How does a binder cover exposed hydrocarbon without stranding the polar groups beside it? That is the problem posed by this mostly helical site on an HPt domain-containing protein from Croceibacter atlanticus, where nonpolar side chains lie among acids, bases and hydroxyls. The binder is a nanobody. All structures and binding outcomes here are computational predictions, not experimental measurements.

Target sequence: MYNLNDIKDIANGDQEFLRTLIKTFIVEVPPDANGLSEAVENGNAALAYQYAHKLKPNLKSFGLNLDFEIGVIENWSERKTEQENAAKASLAISSTIHKVIKSLREDYSL

Starting nanobody: QVQLQESGGGLVQPGGSLRLSCAASGTLANIWIIGWYRQAPGKERELVASISSGGLPYYAESVEGRFTISRDNVKNTLYLQMNSLKPEDTAMYYCRDFSRKSWGQGTQVTVSS

Backbone model:
């Protein structure tokens, strides 16, 4: 469900740093995902854009294939999509993040 | 793209201190992981320290306890406070946005008696 090739390239063979990058994702991404979900629920497209934009490089670095869903959120702030579609995208993002974190914790004993 | 500019390097005696700065052209608070690498003559670049947007630091074992990384999101500046410097700390120090694989230009630190 995830791909760590980019993260492993960043760590460049330093296993302690690799584990630190994974821990940082596990600790810091869920609050941002929660912020995104709340912004979408509240109809706050500008704030949702900020959270989506902040999450994008993290999700991409872990190979989560969420570029479409992030794009839906970003387009909502430009009024190119409806709030209902942003809500579906936000749910998909949160669900994927929870599954990936569970797998990362198991795979790396975190 | 965020542009990074290092400064604060110099010549210092063993046991001395230096503070490196890395100025970011964009909003530092939006950079997930930023930090410092160094490269000594004839060696590969090595990680020195990193810090997340949430303030979680990481240090290489060779510098832990001697170096402190911090970020000032108001000034959009990353800092590396280097204490108890040793000759083996001599290197070109680079600032890096780890999320975008961006590098700074580097600042030279030389520790010599």
């Amino acid at each position: 469900m995830y791909n760590l090739n980019d993260i492993k390239d960043i760590a460049n063979g330093d296993q302690e740093f690799l584990r630190t990058l994974i821990k940082t994702f596990i600790v810091e991404v869920p609050p941002d995902a929660n912020g995104l979900s709340e912004a979408v629920e509240n109809g706050n497209a500008a704030l949702a854009y900020q959270y989506a934009h902040k999450l994008k490089p993290n999700l991409k670095s872990f190979g989560l294939n969420l570029d479409f869903e992030i794009g839906v959120i970003e387009n909502w702030s430009e009024r190119k999509t409806e709030q209902e579609n942003a809500a579906k995208a936000s749910l998909a993002i949160s669900s994927t993040i929870h599954k990936v974190i569970k797998s990362l914790r198991e795979d790396y004993s975190l | 793209q965020v542009q990074l500019q290092e400064s604060g390097g110099g010549l210092v005696q063993p046991g001395g201190s230096l503070r490196l700065s890395c100025a970011a052209s964009g909003t530092l608070a939006n950079i997930w992981i930023i930090g410092w690498y160094r490269q000594a003559p004839g060696k590969e670049r090595e990680l020195v320290a990193s810090i997340s947007s949430g303030g979680l630091p990481y240090y290489a074992e060779s510098v832990e306890g001697r170096f402190t990384i911090s970020r000032d999101n108001v000034k959009n500046t990353l800092y590396l406070q280097m204490n108890s410097l040793k000759p083996e700390d001599t290197a070109m120090y680079y600032c890096r946005d780890f999320s975008r694989k961006s590098w700074g230009q580097g600042t030279q630190v030389t520790v010599s008696s």

Numbering runs sequentially along each chain and follows no antibody scheme. In each round, a script makes replacements in the parent sequence, the best nanobody so far, and the variant is compared with that parent.

## Round 1: position 99

Ser99, in the nanobody's CDR3 loop, only grazes the target's Pro57 and Ser61. What does S99I do?

Result: The variant ranks higher and becomes the parent sequence. Ile99 rests against both residues, and the binder's Ser53 gains a hydrogen bond to target Glu28. The larger hydrocarbon probably covers surface that serine leaves open.

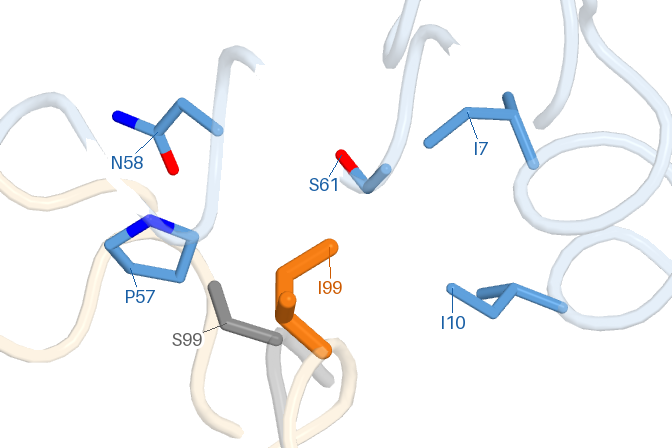
S99I near target Pro57 and Ser61, with the old side chain gray, the new one orange and target residues blue. The close-ups each come from a single predicted structure, whose polar contacts are dashed; the discussion ignores those that don't recur across predictions.

## Round 2: positions 54 and 58

In CDR2, Gly54 hydrogen-bonds through its backbone to target Glu28. Tyr58 bonds to target Asp14 and lies against Glu16, Phe17 and Thr20. How does G54P/Y58F fare?

Result: Predicted affinity is far lower, so the parent stays. Pro54 touches Glu28 but has no backbone NH to donate, and the binder's Ser52 also loses its bond to that acid. Phe58 keeps the packing but lacks a hydroxyl for Asp14. Either replacement could be responsible.

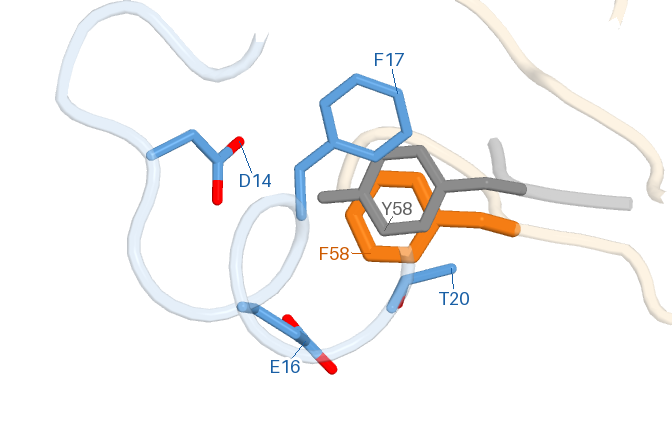
Y58F beside target Asp14, Glu16, Phe17 and Thr20.

## Round 3: positions 56 and 57

Leu56 in CDR2 leans on target Thr24, while the binder's Pro57 has no lasting contact. What follows from L56I/P57I?

Result: The pair is favored by the calculation and carried forward. Ile56 reaches target Thr24, Val27 and Glu28, while Ile57 remains out of contact. Binder Trp32 gains a Glu28 hydrogen bond and touches target Val29, though Ser53 loses its Glu28 bond. Better helix coverage or a resettled loop could explain the gain.

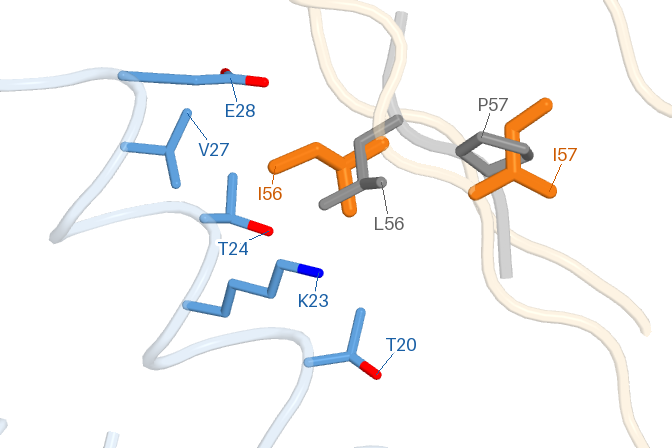
L56I/P57I near target Thr24, Val27 and Glu28.

## Round 4: position 53

Ser53 in CDR2 now just brushes target Glu28. Does S53R change the ranking?

Result: It is predicted to be neutral and is not kept. Arg53 lies against target Lys54, bringing two positive charges close, and binder Trp32 leaves Val29. Repulsion may offset the added contact.

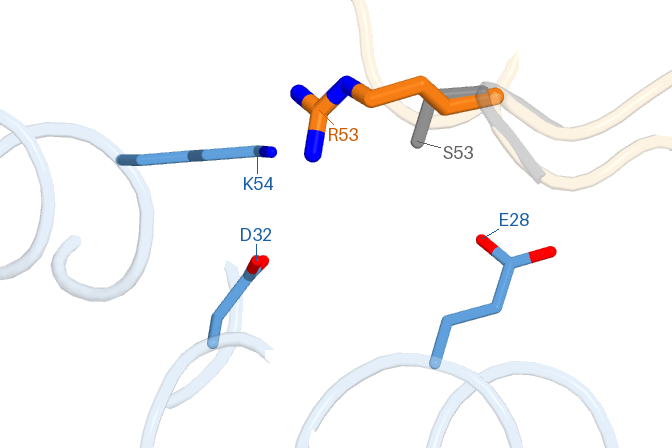
S53R with target Glu28, Asp32 and Lys54.

## Round 5: positions 50 and 99

Ser50 in CDR2 touches target Phe17, and Ile99 covers target Pro57 and Ser61. What is the effect of S50T/I99K?

Result: The ranking hardly moves, and the parent stands. Thr50 still meets Phe17, while Lys99 only skims target Ile10 and Pro57. Binder Phe98 shifts from Phe17 to Leu21, and Trp32 and Ile33 each lose a contact. These contacts do not explain why the losses cost so little.

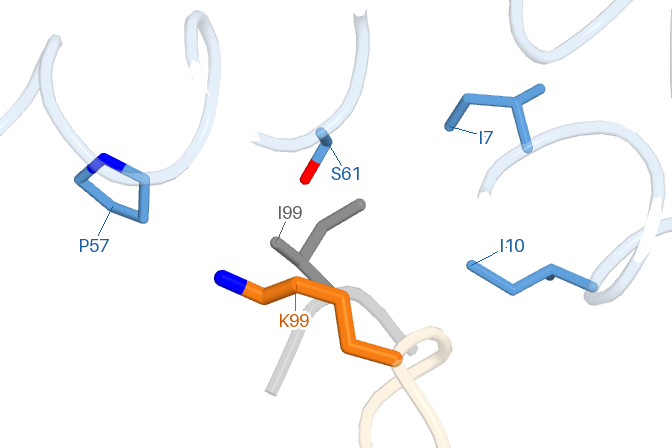
I99K near target Ile10, Pro57 and Ser61.

## Round 6: positions 32 and 98

Trp32 in CDR1 spans target Thr24, Phe25, Val29, Asn58 and Phe62 and hydrogen-bonds to Glu28. Phe98 in CDR3 sits against target Ile10 and Phe17. What happens with W32L/F98V?

Result: Predicted affinity is higher, and this becomes the parent sequence. Leu32 keeps only Thr24 and Asn58, and Val98 lightly touches Ile10, Phe17 and Leu21. Elsewhere, binder Asn30 meets target Lys54, Arg100 meets target Pro57, and the Ser53 backbone bonds to Glu28, while Ile56 leaves Glu28 and Tyr58 leaves Thr20. Smaller side chains may let the surrounding loops seat better, though neither replacement is tested alone.

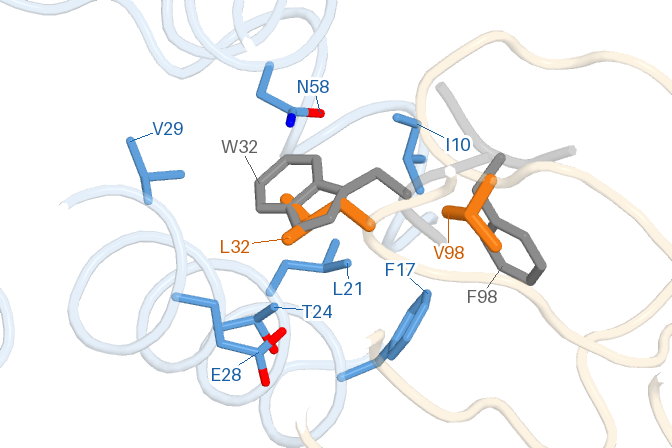
W32L/F98V with target Ile10, Phe17, Leu21, Thr24 and Asn58.

## Round 7: position 98

Binder Val98 is in light contact with target Ile10, Phe17 and Leu21. How does V98R compare?

Result: It is strongly disfavored by the calculation and is dropped. Arg98 lies along Ile10 and hydrogen-bonds to target Asn58, but binder Asn30 loses Lys54 and Lys101 loses Ile10. One hydrogen bond probably cannot repay the cost of removing a charge from water in such nonpolar surroundings.

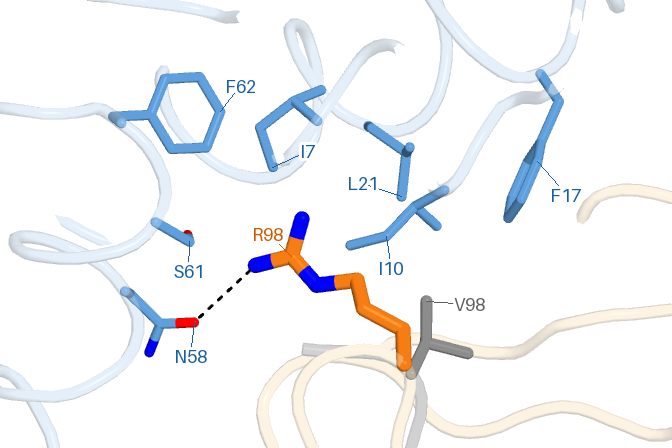
V98R among target Ile10, Phe17, Leu21 and Asn58.

## Round 8: positions 55 and 99

Gly55 in CDR2 grazes target Glu28, while Ile99 rests on target Pro57 and Ser61. Where does G55H/I99S rank?

Result: It ranks far lower, leaving the parent in place. His55 stays marginal, Ser99 makes only glancing contacts, and binder Asn30 and Lys101 lose their partners. Round 1 makes the loss of isoleucine a likely cause, though histidine may contribute.

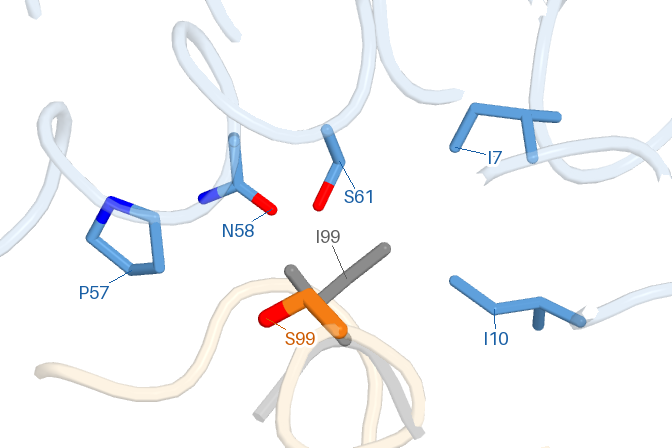
I99S near target Ile10, Pro57, Asn58 and Ser61.

## Round 9: position 55

Binder Gly55 has only its faint contact with target Glu28. What does G55I do?

Result: The replacement is predicted to be harmless but brings no gain, so it is not adopted. Ile55 hardly reaches Glu28 either, and binder Ile99 slips off Ser61. Position 55 apparently lies at the fringe of the interface, with room for bulk.

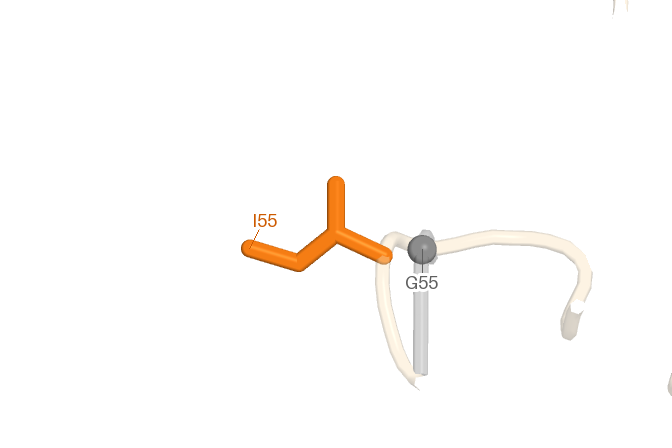
G55I, with no target residue close enough to be drawn.

## Round 10: positions 30 and 98

Asn30 in CDR1 lies against target Lys54, and Val98 skims target Ile10, Phe17 and Leu21. What comes of N30Q/V98R?

Result: The pair is predicted to be highly deleterious and is discarded. Gln30 scarcely reaches Lys54. Arg98 touches Ile10 and now hydrogen-bonds to its backbone. Given round 7, arginine is probably enough to explain the drop, whichever bonding partner it finds.

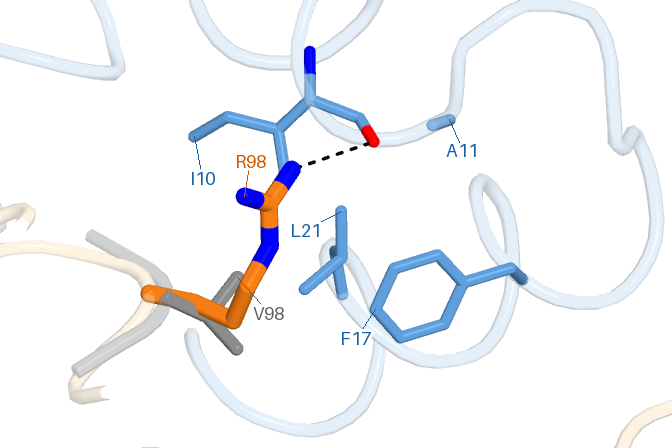
V98R beside target Ile10, Ala11, Phe17 and Leu21.

## Round 11: positions 52 and 58

Ser52 in CDR2 hydrogen-bonds to target Glu28. Tyr58 bonds to target Asp14 and covers Glu16 and Phe17. How does S52H/Y58I fare?

Result: Predicted affinity falls steeply, and the parent is retained. The variant cannot be placed reliably on the target, so its contacts are unknown. Histidine may be too large for the serine's spot, and isoleucine cannot hydrogen-bond to Asp14, but both explanations are conjecture.

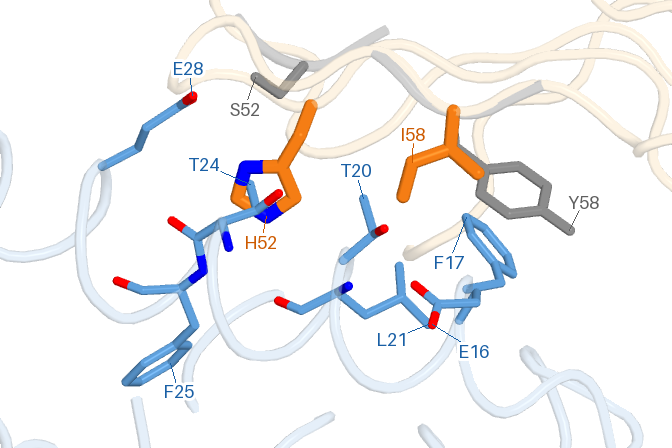
S52H/Y58I laid onto the parent's pose, near target Glu16, Phe17, Thr24 and Glu28.

## Round 12: positions 56 and 99

Binder Ile56 lies against target Lys23 and Thr24, and Ile99 against target Pro57 and Ser61. What does I56P/I99T do?

Result: The calculation disfavors it heavily, so the parent continues. Pro56 gives up both contacts and only brushes Glu28. Thr99 hydrogen-bonds to target Asn58 and, through its own backbone, to Ser61. Those bonds seemingly do not make up for packing lost at two positions, and proline may also distort CDR2.

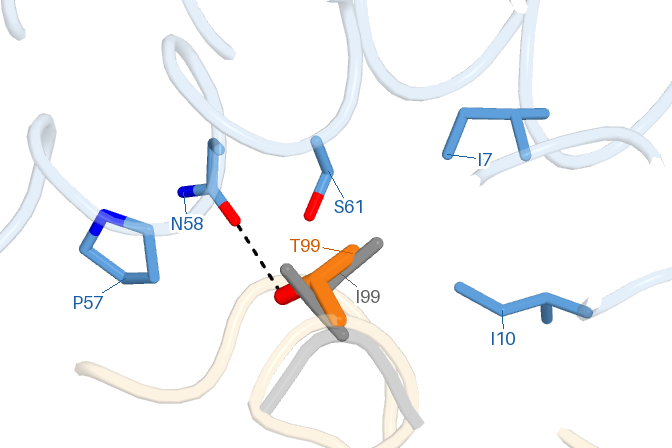
I99T with target Pro57, Asn58 and Ser61.

## Round 13: positions 53 and 58

The backbone of binder Ser53 bonds to target Glu28, while Tyr58 engages target Asp14, Glu16 and Phe17. What is the effect of S53R/Y58T?

Result: The variant ranks about level with the parent, which stays. Arg53 keeps the backbone bond, adds one to the Glu28 backbone and forms a salt bridge with target Asp32, though it remains near Lys54. Thr58 touches Phe17 and hydrogen-bonds to Thr20. These gains may balance the missing tyrosine and the contacts lost by binder Asn30, Ile33 and Ile99.

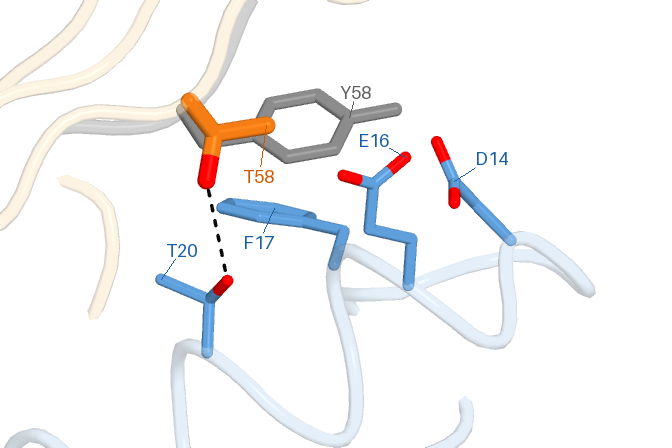
Y58T beside target Asp14, Glu16, Phe17 and Thr20.

## Round 14: position 54

Binder Gly54 offers a backbone hydrogen bond to target Glu28. How does G54E compare?

Result: Predicted affinity is essentially unchanged, and glycine is kept. Glu54 preserves the bond and lies against Glu28, while binder Ile33 loses Thr24 and Ile99 loses Ser61. Together with round 2, this suggests that the backbone NH matters more here than the side chain.

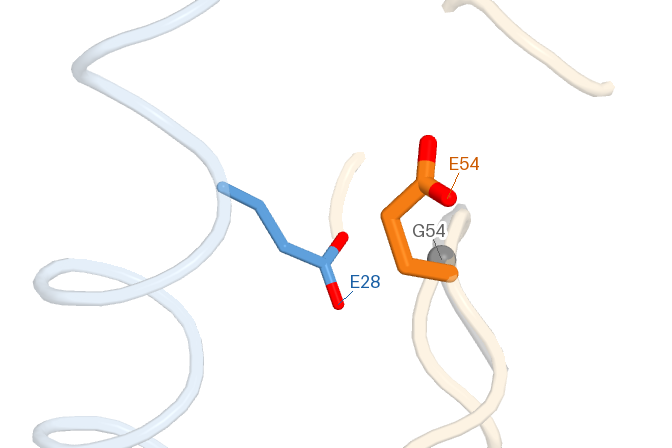
G54E next to target Glu28.

## Round 15: positions 58 and 100

Binder Tyr58 contacts target Asp14, Glu16 and Phe17, and Arg100 in CDR3 leans on target Pro57. What follows from Y58V/R100D?

Result: The pair is predicted to be very harmful and is set aside. Val58 meets Phe17 and Thr20 without a hydrogen bond, and Asp100 has no lasting contact. Binder Ile99 loses both partners, and Ser50 leaves Phe17. A loosened CDR3, the missing hydroxyl or both may be to blame.

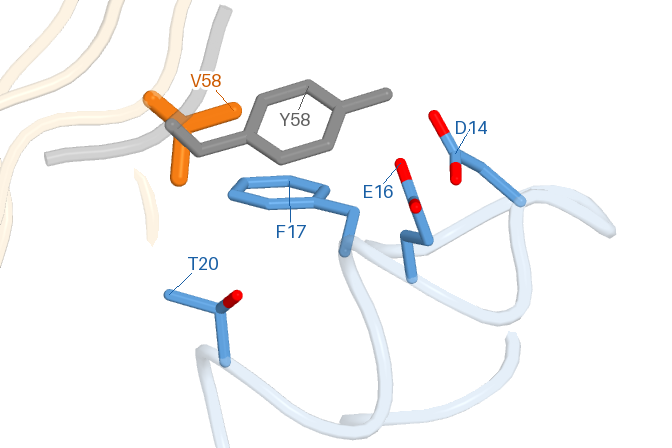
Y58V with target Asp14, Glu16, Phe17 and Thr20.

## Round 16: positions 32 and 99

Binder Leu32 sits against target Thr24 and Asn58, and Ile99 against target Pro57 and Ser61. Where does L32H/I99S rank?

Result: It ranks far below the parent and is not kept. His32 holds both contacts, adds Glu28 and hydrogen-bonds to Asn58, but Ser99 only grazes Ile10 and Ser61. Binder Asn30 loses Lys54, and Ser53 loses its Glu28 bond. Serine is again a suspect, and the histidine's share is unresolved.

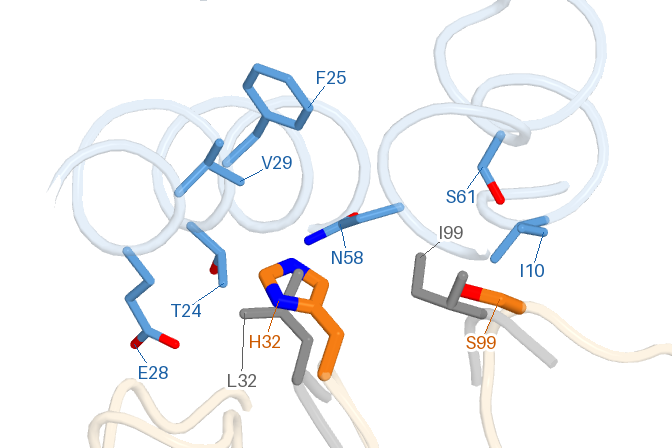
L32H/I99S near target Thr24, Glu28, Asn58 and Ser61.

## What the predictions favor

The best design comes from round 6 and carries W32L/L56I/P57I/F98V/S99I. It ranks far higher than the starting nanobody, and its interface is modelled with confidence.

Final nanobody: QVQLQESGGGLVQPGGSLRLSCAASGTLANILIIGWYRQAPGKERELVASISSGGIIYYAESVEGRFTISRDNVKNTLYLQMNSLKPEDTAMYYCRDVIRKSWGQGTQVTVSS

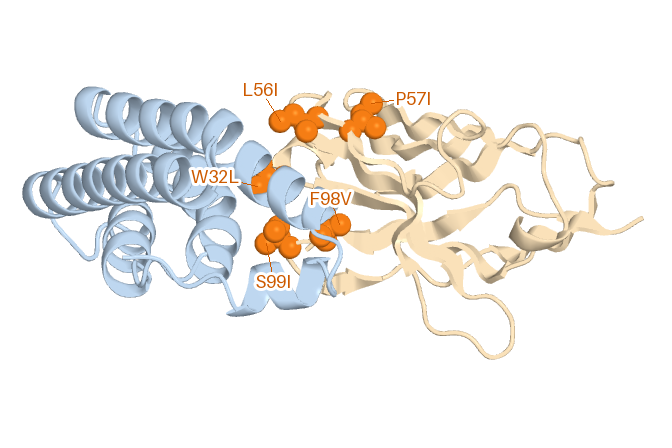
The final complex, with the target pale blue, the binder pale orange and side chains that differ from the start as orange spheres.

The predictions favor moderate-sized aliphatic side chains across this site. Binder Ile99 covers target Pro57 and Ser61, the one gain traced to a single replacement, although lysine is tolerated there alongside S50T. Leu32, Ile33 and Ile56 gather around target Thr24, and Val98 sits lightly by Ile10, Phe17 and Leu21. Binder Leu47 and Ser50 also cover Phe17, while Asn30, Arg100 and Lys101 add contacts to target Lys54, Pro57 and Ile10, respectively.

The target's acids appear to want hydrogen-bond donors. Glu28 is held by binder Ser52 and the backbones of residues 53 and 54, and Asp14 by Tyr58. Of the variants lacking that tyrosine, only the one with a hydroxyl-bearing threonine, paired with Arg53, holds level. Arg53, Glu54 and Ile55 are each tolerated without predicted gain.

The clearest thing to avoid is arginine at binder position 98. Serine or threonine at 99, proline at 54 or 56, histidine at 52 and aspartate at 100 are also suspect, though their large predicted losses all come in pairs of replacements. On this target, the calculations favor keeping the nonpolar packing and the bonds to Glu28 over trading them for new polar contacts.